Student: The target is the YjcQ protein from Bacillota: MSAKETMDIIFQILERLEKAMDEEQFNWEKEISHEALDISETRWTLIIEMMEENNLIKGLNIDRGAKGDISISIHSPRIRLQGLNFLIENSQTAKVINAAKLLKDTVPGL

The starting nanobody, numbered sequentially along the chain, is: QVQLQESGGGLVQPGGSLRLSCAASGTILSDNVVGWYRQAPGKERELVASILRTGTKLYAESVEGRFTISRDNVKNTLYLQMNSLKPEDTAMYYCRDRSRDSWGQGTQVTVSS

Tutor: All the structures and binding outcomes here are computed predictions, with no affinity measurements behind them.

Student: The first step changes binder Leu58 to Glu, in CDR2, where the leucine rests against target Trp44 and Ile72. What happens?

Tutor: The substitution is predicted to impair binding, and the model no longer places the nanobody reliably. Burying a charge against those hydrophobic side chains is probably costly. The starting design remains the baseline.

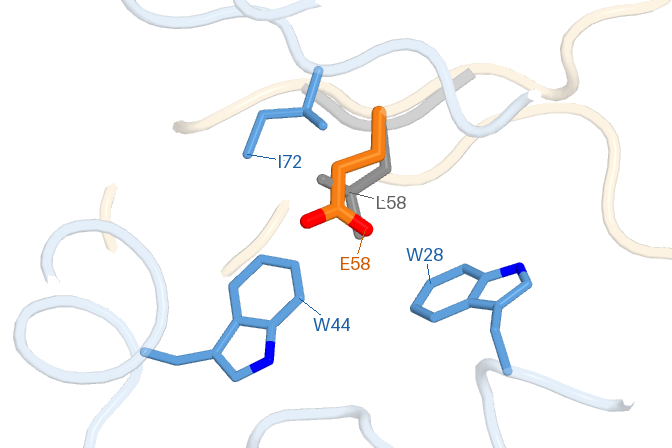
Binder Leu58 (old, gray) to Glu (new, orange), laid onto the earlier pose beside target Trp28, Trp44 and Ile72 (blue). Here and below, any dashes link polar atoms that lie close in one sampled model; the discussion ignores those that don't recur across predictions.

Student: Next door, binder Lys57 forms backbone hydrogen bonds with target Ile70 and Ile72 and leans on Ser71. What about Lys57 to Glu?

Tutor: The calculation disfavors it, and the pose becomes uncertain. Glutamate could make the same backbone bonds, so the trouble may be its negative charge near an acidic target surface.

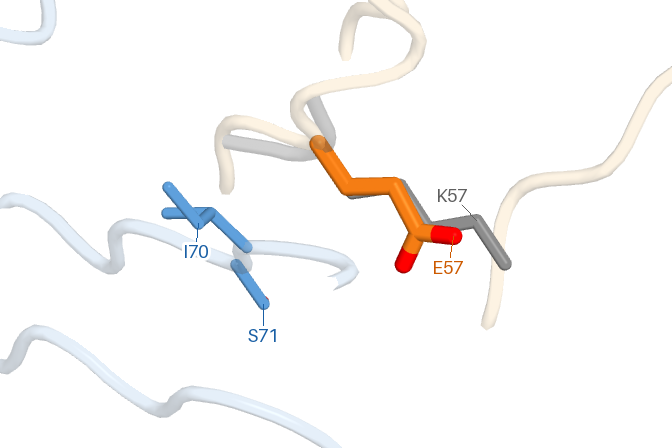
Binder Lys57 to Glu, with target Ile70 and Ser71.

Student: Binder Thr56, also in CDR2, sits against target Ile70 and Ile72. How does Thr56 to Gly fare?

Tutor: It is predicted to be harmful, with no dependable binding arrangement. Glycine presumably leaves those isoleucines uncovered and loosens the loop.

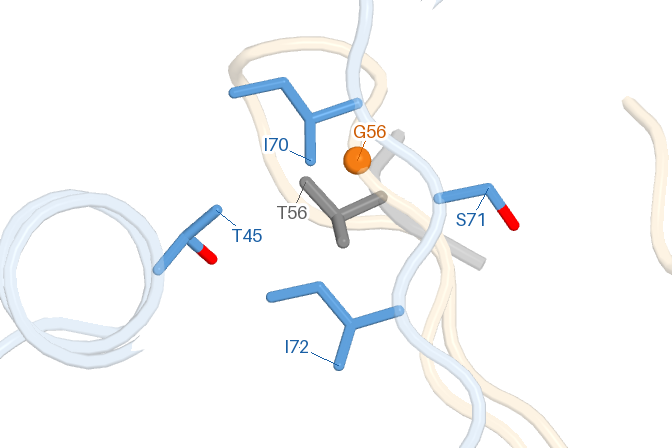
Binder Thr56 to Gly, with target Thr45, Ile70, Ser71 and Ile72.

Student: And Thr54 to Tyr? This CDR2 threonine only grazes target Glu41 and Thr42.

Tutor: That is disfavored by the calculation, which cannot settle on a complex. A large, rigid ring may fit poorly beside this target helix.

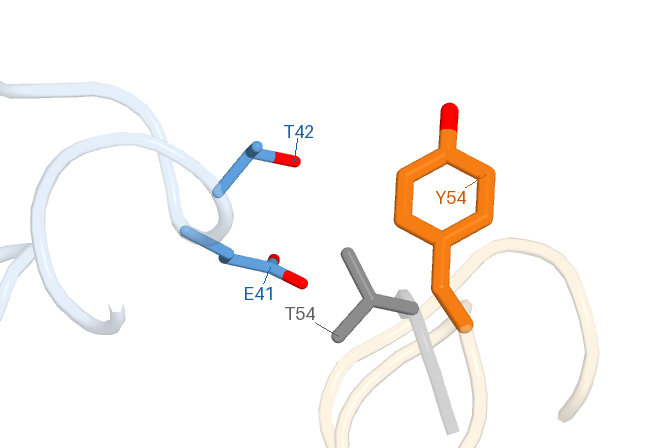
Binder Thr54 to Tyr, laid onto the earlier pose near target Glu41 and Thr42.

Student: Back at the binder residue touching target Ile70 and Ile72, what does Thr56 to Asn do?

Tutor: It is predicted to impair binding, leaving the placement unclear. Asparagine is similar in size, but its polar amide is probably a poor partner for isoleucines.

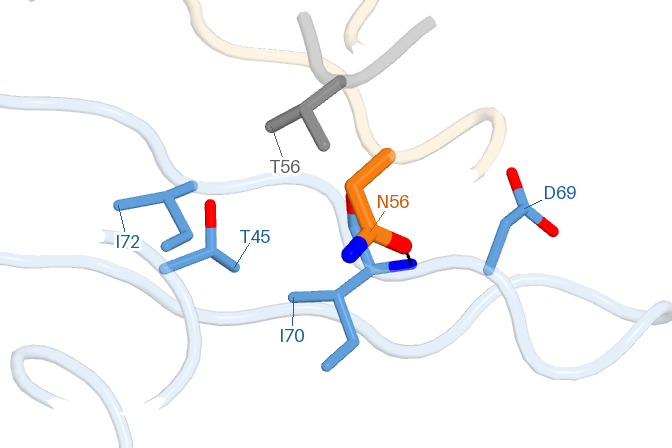
Binder Thr56 to Asn, with target Thr45, Asp69, Ile70 and Ile72.

Student: Binder Leu52, in CDR2, lies against target Glu41. How about Leu52 to Ile?

Tutor: The calculation disfavors it and finds no trustworthy pose. Both residues are hydrophobic, so shape is the likely issue: isoleucine branches closer to the backbone.

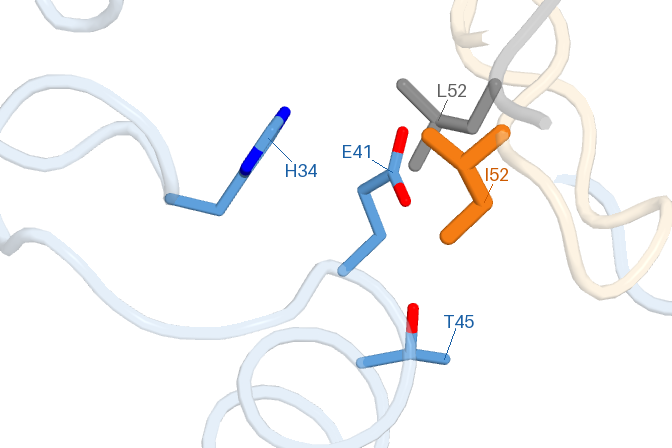
Binder Leu52 to Ile, with target His34, Glu41 and Thr45.

Student: What of Lys57 to Trp, where the binder's backbone pairs with target Ile70 and Ile72 and the lysine touches Ser71?

Tutor: This is predicted to be harmful, and the docking is again unreliable. As with glutamate, a flexible, positive side chain is lost, which may matter near target Asp69.

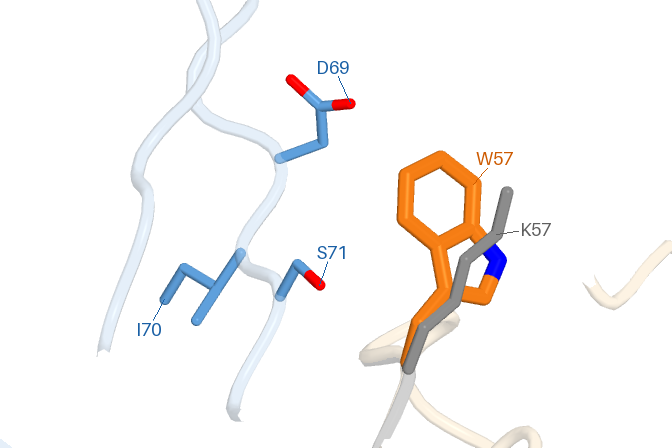
Binder Lys57 to Trp, with target Asp69, Ile70 and Ser71.

Student: Then comes binder Leu58 to Phe, replacing the leucine against target Trp44 and Ile72.

Tutor: It is predicted to impair binding, with no clear pose. Being hydrophobic seems insufficient here, as the ring may be too broad for the space. The baseline is still the starting design.

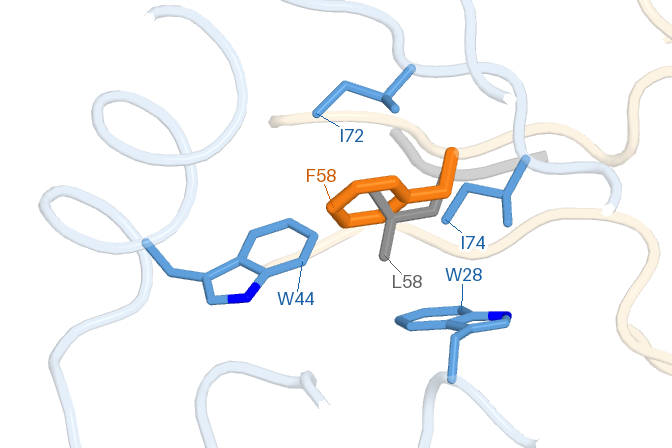
Binder Leu58 to Phe, with target Trp28, Trp44, Ile72 and Ile74.

Student: How does binder Thr56 to Val turn out, at the contact with target Ile70 and Ile72?

Tutor: It is predicted to improve binding and becomes the baseline. Valine keeps both contacts, and binder Leu52 now also meets target Trp44. Exchanging threonine's hydroxyl for a methyl preserves the branched shape, and probably suits the greasy patch that glycine and asparagine serve poorly.

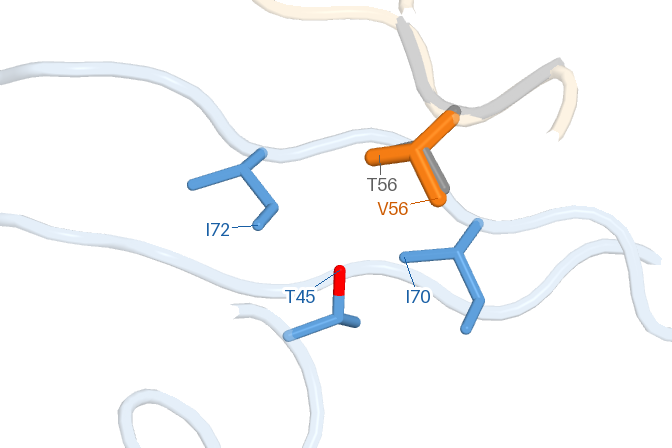
Binder Thr56 to Val, with target Thr45, Ile70 and Ile72.

Student: In this baseline, binder Leu58 touches target Trp28, Trp44 and Ile72. What about Leu58 to Ile?

Tutor: The calculation favors it, so it is carried forward. Isoleucine keeps both tryptophans and trades Ile72 for Ile74. It probably fits without glutamate's charge or phenylalanine's bulk, and its branching suits an extended backbone. The same swap is disfavored at binder position 52, so the surroundings matter.

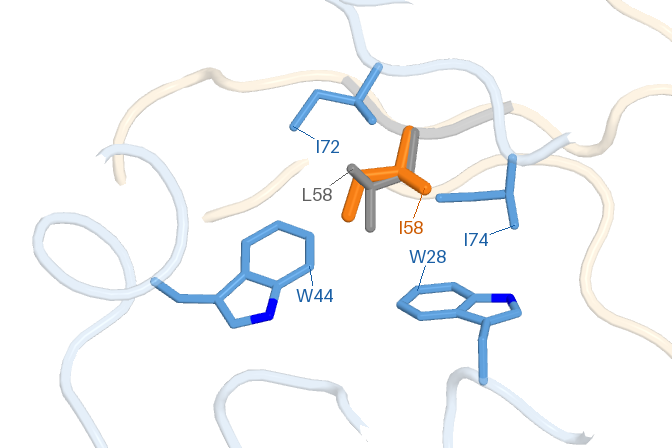
Binder Leu58 to Ile, with target Trp28, Trp44, Ile72 and Ile74.

Student: Binder Thr54 now has a backbone hydrogen bond to target Glu41. What follows from Thr54 to Ile?

Tutor: It is predicted to be helpful and joins the baseline. The hydrogen bond stays, and isoleucine also presses against Glu41. Even a charged residue offers nonpolar carbons, which a compact side chain may cover more easily than tyrosine can.

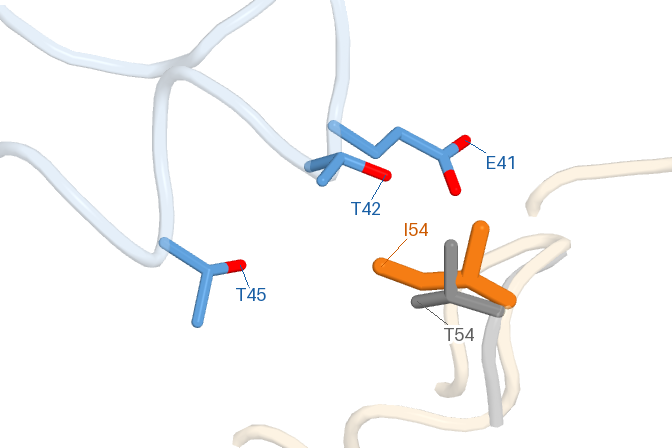
Binder Thr54 to Ile, with target Glu41, Thr42 and Thr45.

Student: Next is binder Val56 to Gln, changing the valine that covers target Ile70 and Ile72.

Tutor: This is predicted to impair binding severely, and no credible pose remains. A longer, polar side chain probably mismatches the patch, echoing asparagine. Valine stays.

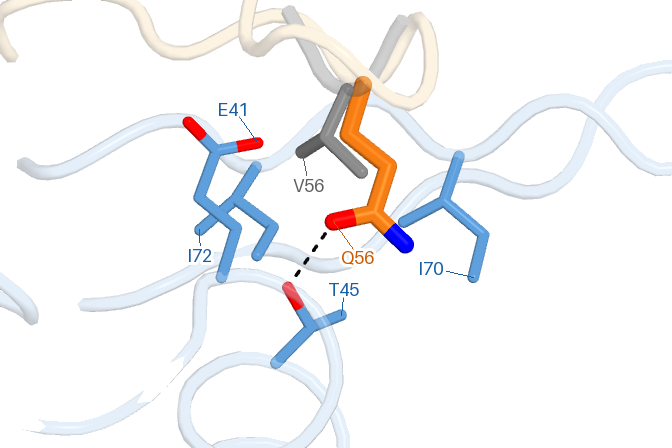
Binder Val56 to Gln, with target Glu41, Thr45, Ile70 and Ile72.

Student: In CDR1, binder Val33 just brushes target His34 and Glu41. How does Val33 to Ala do?

Tutor: It is favored by the calculation and enters the baseline. Alanine only skims target His34, Glu35 and Glu41, but other contacts shift. Binder Tyr37 gains packing against target Glu29, and binder Arg96 forms a salt bridge to that glutamate. Binder Arg53 loses its packing and salt bridge with target Glu41, and binder Tyr59 leaves target Ser71. The smaller residue may let the nanobody settle differently, though its own contacts don't explain the gain.

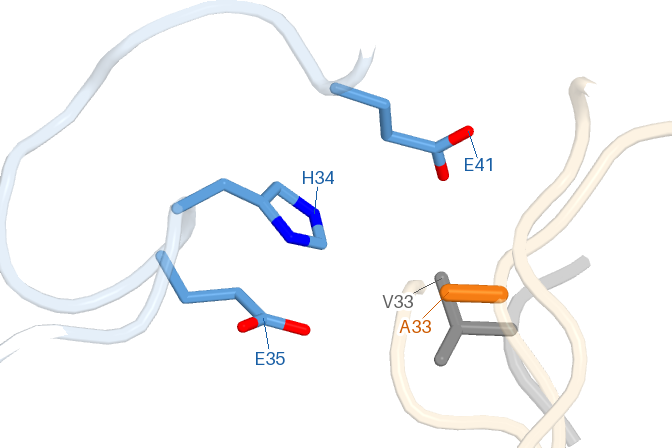
Binder Val33 to Ala, with target His34, Glu35 and Glu41.

Student: Binder Arg98, in CDR3, makes a salt bridge with target Glu35. What about Arg98 to Ala?

Tutor: That is predicted to be harmful, so arginine is retained. Alanine hardly reaches Glu35, and the lost charge pairing is the likely cost.

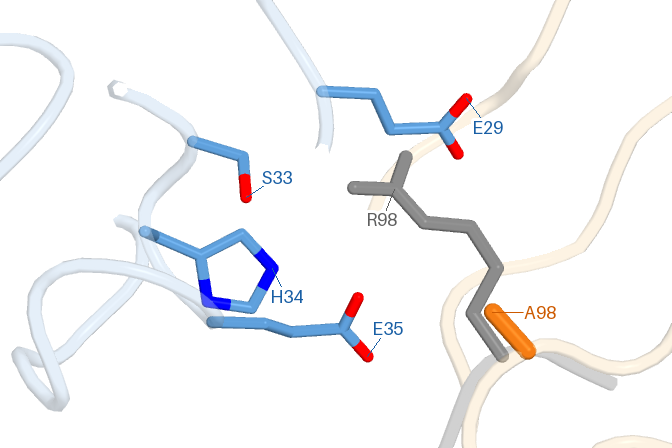
Binder Arg98 to Ala, with target Glu29, Ser33, His34 and Glu35.

Student: Binder Ile54 lies against target Glu41 and bonds to it through the backbone. What happens with Ile54 to Arg?

Tutor: The calculation strongly disfavors it. Arginine hydrogen-bonds to target Thr42, but both Glu41 contacts disappear, and binder Leu52 parts from target Trp44. A nearby glutamate does not guarantee a salt bridge. Like tyrosine, arginine may be too large here, so isoleucine stays.

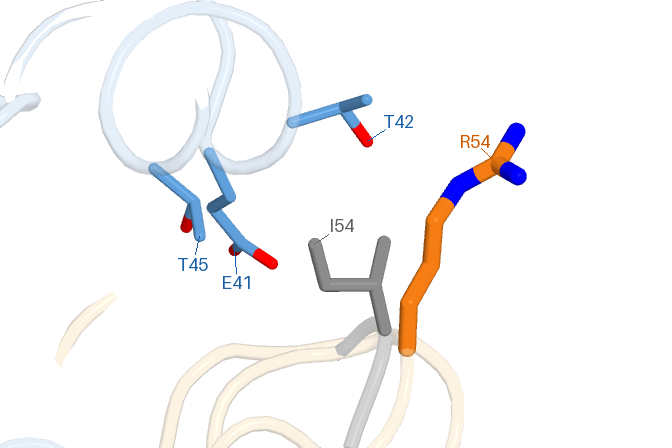
Binder Ile54 to Arg, with target Glu41, Thr42 and Thr45.

Student: In CDR2, binder Tyr59 pairs its backbone with target Ile72 and Ile74. And Tyr59 to Phe?

Tutor: It is predicted to be harmless but brings no clear gain, so the baseline stands. Phenylalanine keeps the backbone bonds, suggesting the hydroxyl contributes little.

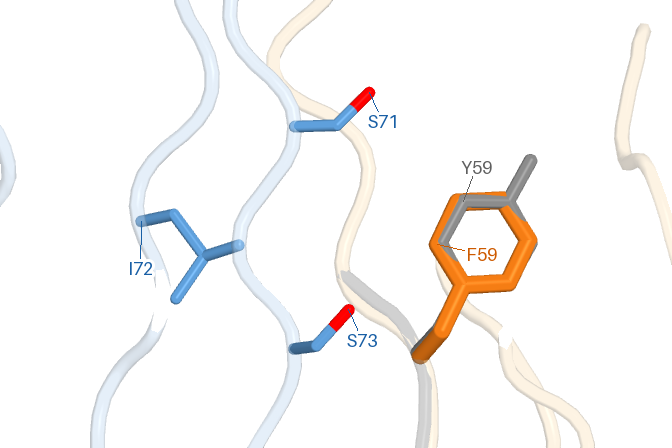
Binder Tyr59 to Phe, with target Ser71, Ile72 and Ser73.

Student: Binder Ser99, in CDR3, has no consistent contact with the target. What does Ser99 to Thr do?

Tutor: Predicted binding is essentially unchanged, and serine stays. Threonine makes no lasting contact either, so its extra methyl probably has nothing to act on.

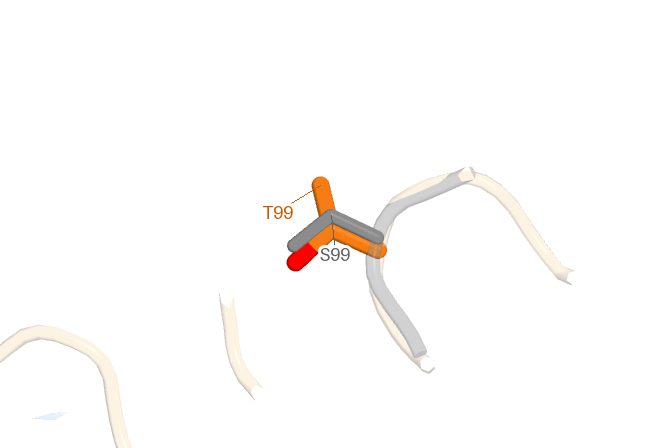
Binder Ser99 to Thr, with no target residue close enough to draw.

Student: How about binder Lys57 to Arg, at the backbone pairing with target Ile70 and Ile72?

Tutor: The calculation neither favors nor disfavors it, and lysine remains. The backbone bonds persist. Unlike glutamate and tryptophan, arginine is long and positive like lysine, which may be why it is tolerated, although no salt bridge appears.

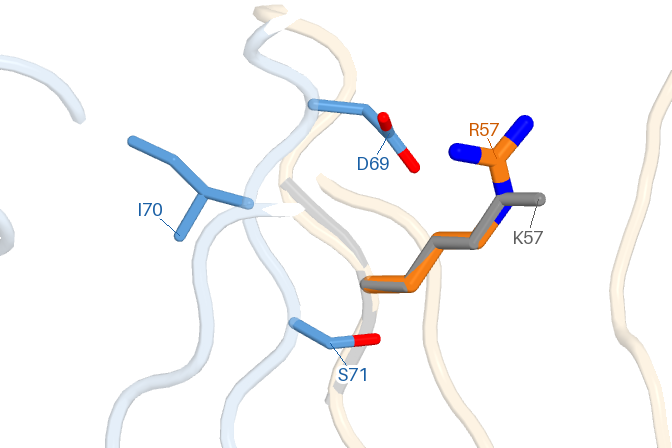
Binder Lys57 to Arg, with target Asp69, Ile70 and Ser71.

Student: Binder Arg53, in CDR2, has a backbone hydrogen bond to target Glu41. What about Arg53 to Lys?

Tutor: This is predicted to be harmless, with no real advantage, so it is not adopted. Lysine keeps the bond and adds packing against Glu41. Either basic residue seems adequate, perhaps because the bond comes from the backbone.

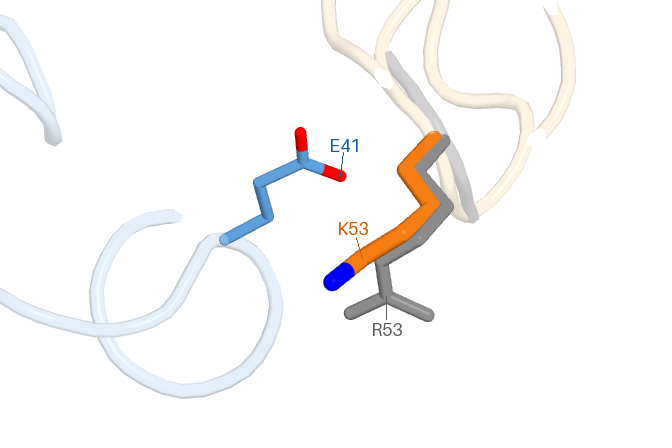
Binder Arg53 to Lys, with target Glu41.

Student: Which design comes out best overall?

Tutor: The one carrying Val33 to Ala, Thr54 to Ile, Thr56 to Val and Leu58 to Ile. It is predicted to bind far better than the start, and its interface is modelled with confidence.

Its sequence is: QVQLQESGGGLVQPGGSLRLSCAASGTILSDNAVGWYRQAPGKERELVASILRIGVKIYAESVEGRFTISRDNVKNTLYLQMNSLKPEDTAMYYCRDRSRDSWGQGTQVTVSS

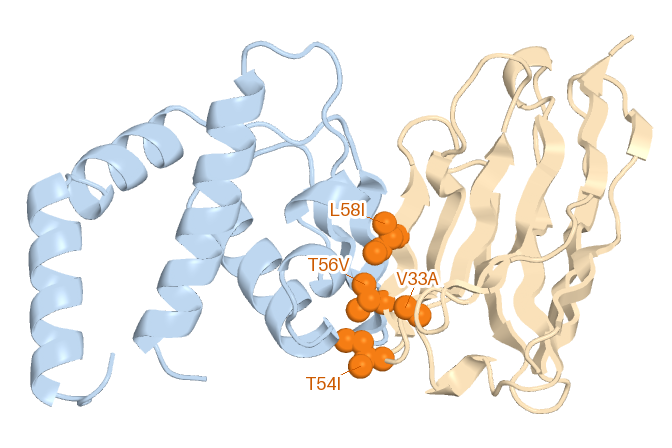
The final complex, with the target pale blue, the binder pale orange and the side chains that differ from the start as orange spheres.

Student: So what does this target want from a binder?

Tutor: The predictions favor a binder that runs alongside the target's strand, with the backbones of binder Lys57, Tyr59 and Glu61 bonding to target Ile70, Ile72 and Ile74. Position 57 does best with lysine or arginine, while 59 accepts tyrosine or phenylalanine.

Around that pairing, they favor compact hydrophobic binder side chains: Val56 against target Ile70 and Ile72, Ile58 against Trp28, Trp44 and Ile74, Leu52 against Glu41 and Trp44, and Ile54 against Glu41. They also prefer a small residue at binder position 33.

Binder Arg96 and Arg98 supply positive charge for target Glu29 and Glu35, though only Arg98 is tested by substitution. Also untested are the framework contacts: binder Tyr37 with target Glu29, Leu47 with Trp28, and Glu61 and Glu64 with His75.

On the binder, the predictions argue against glycine or amides at 56, glutamate or large rings at 57 and 58, tyrosine or arginine at 54, isoleucine at 52, and removing the arginine at 98.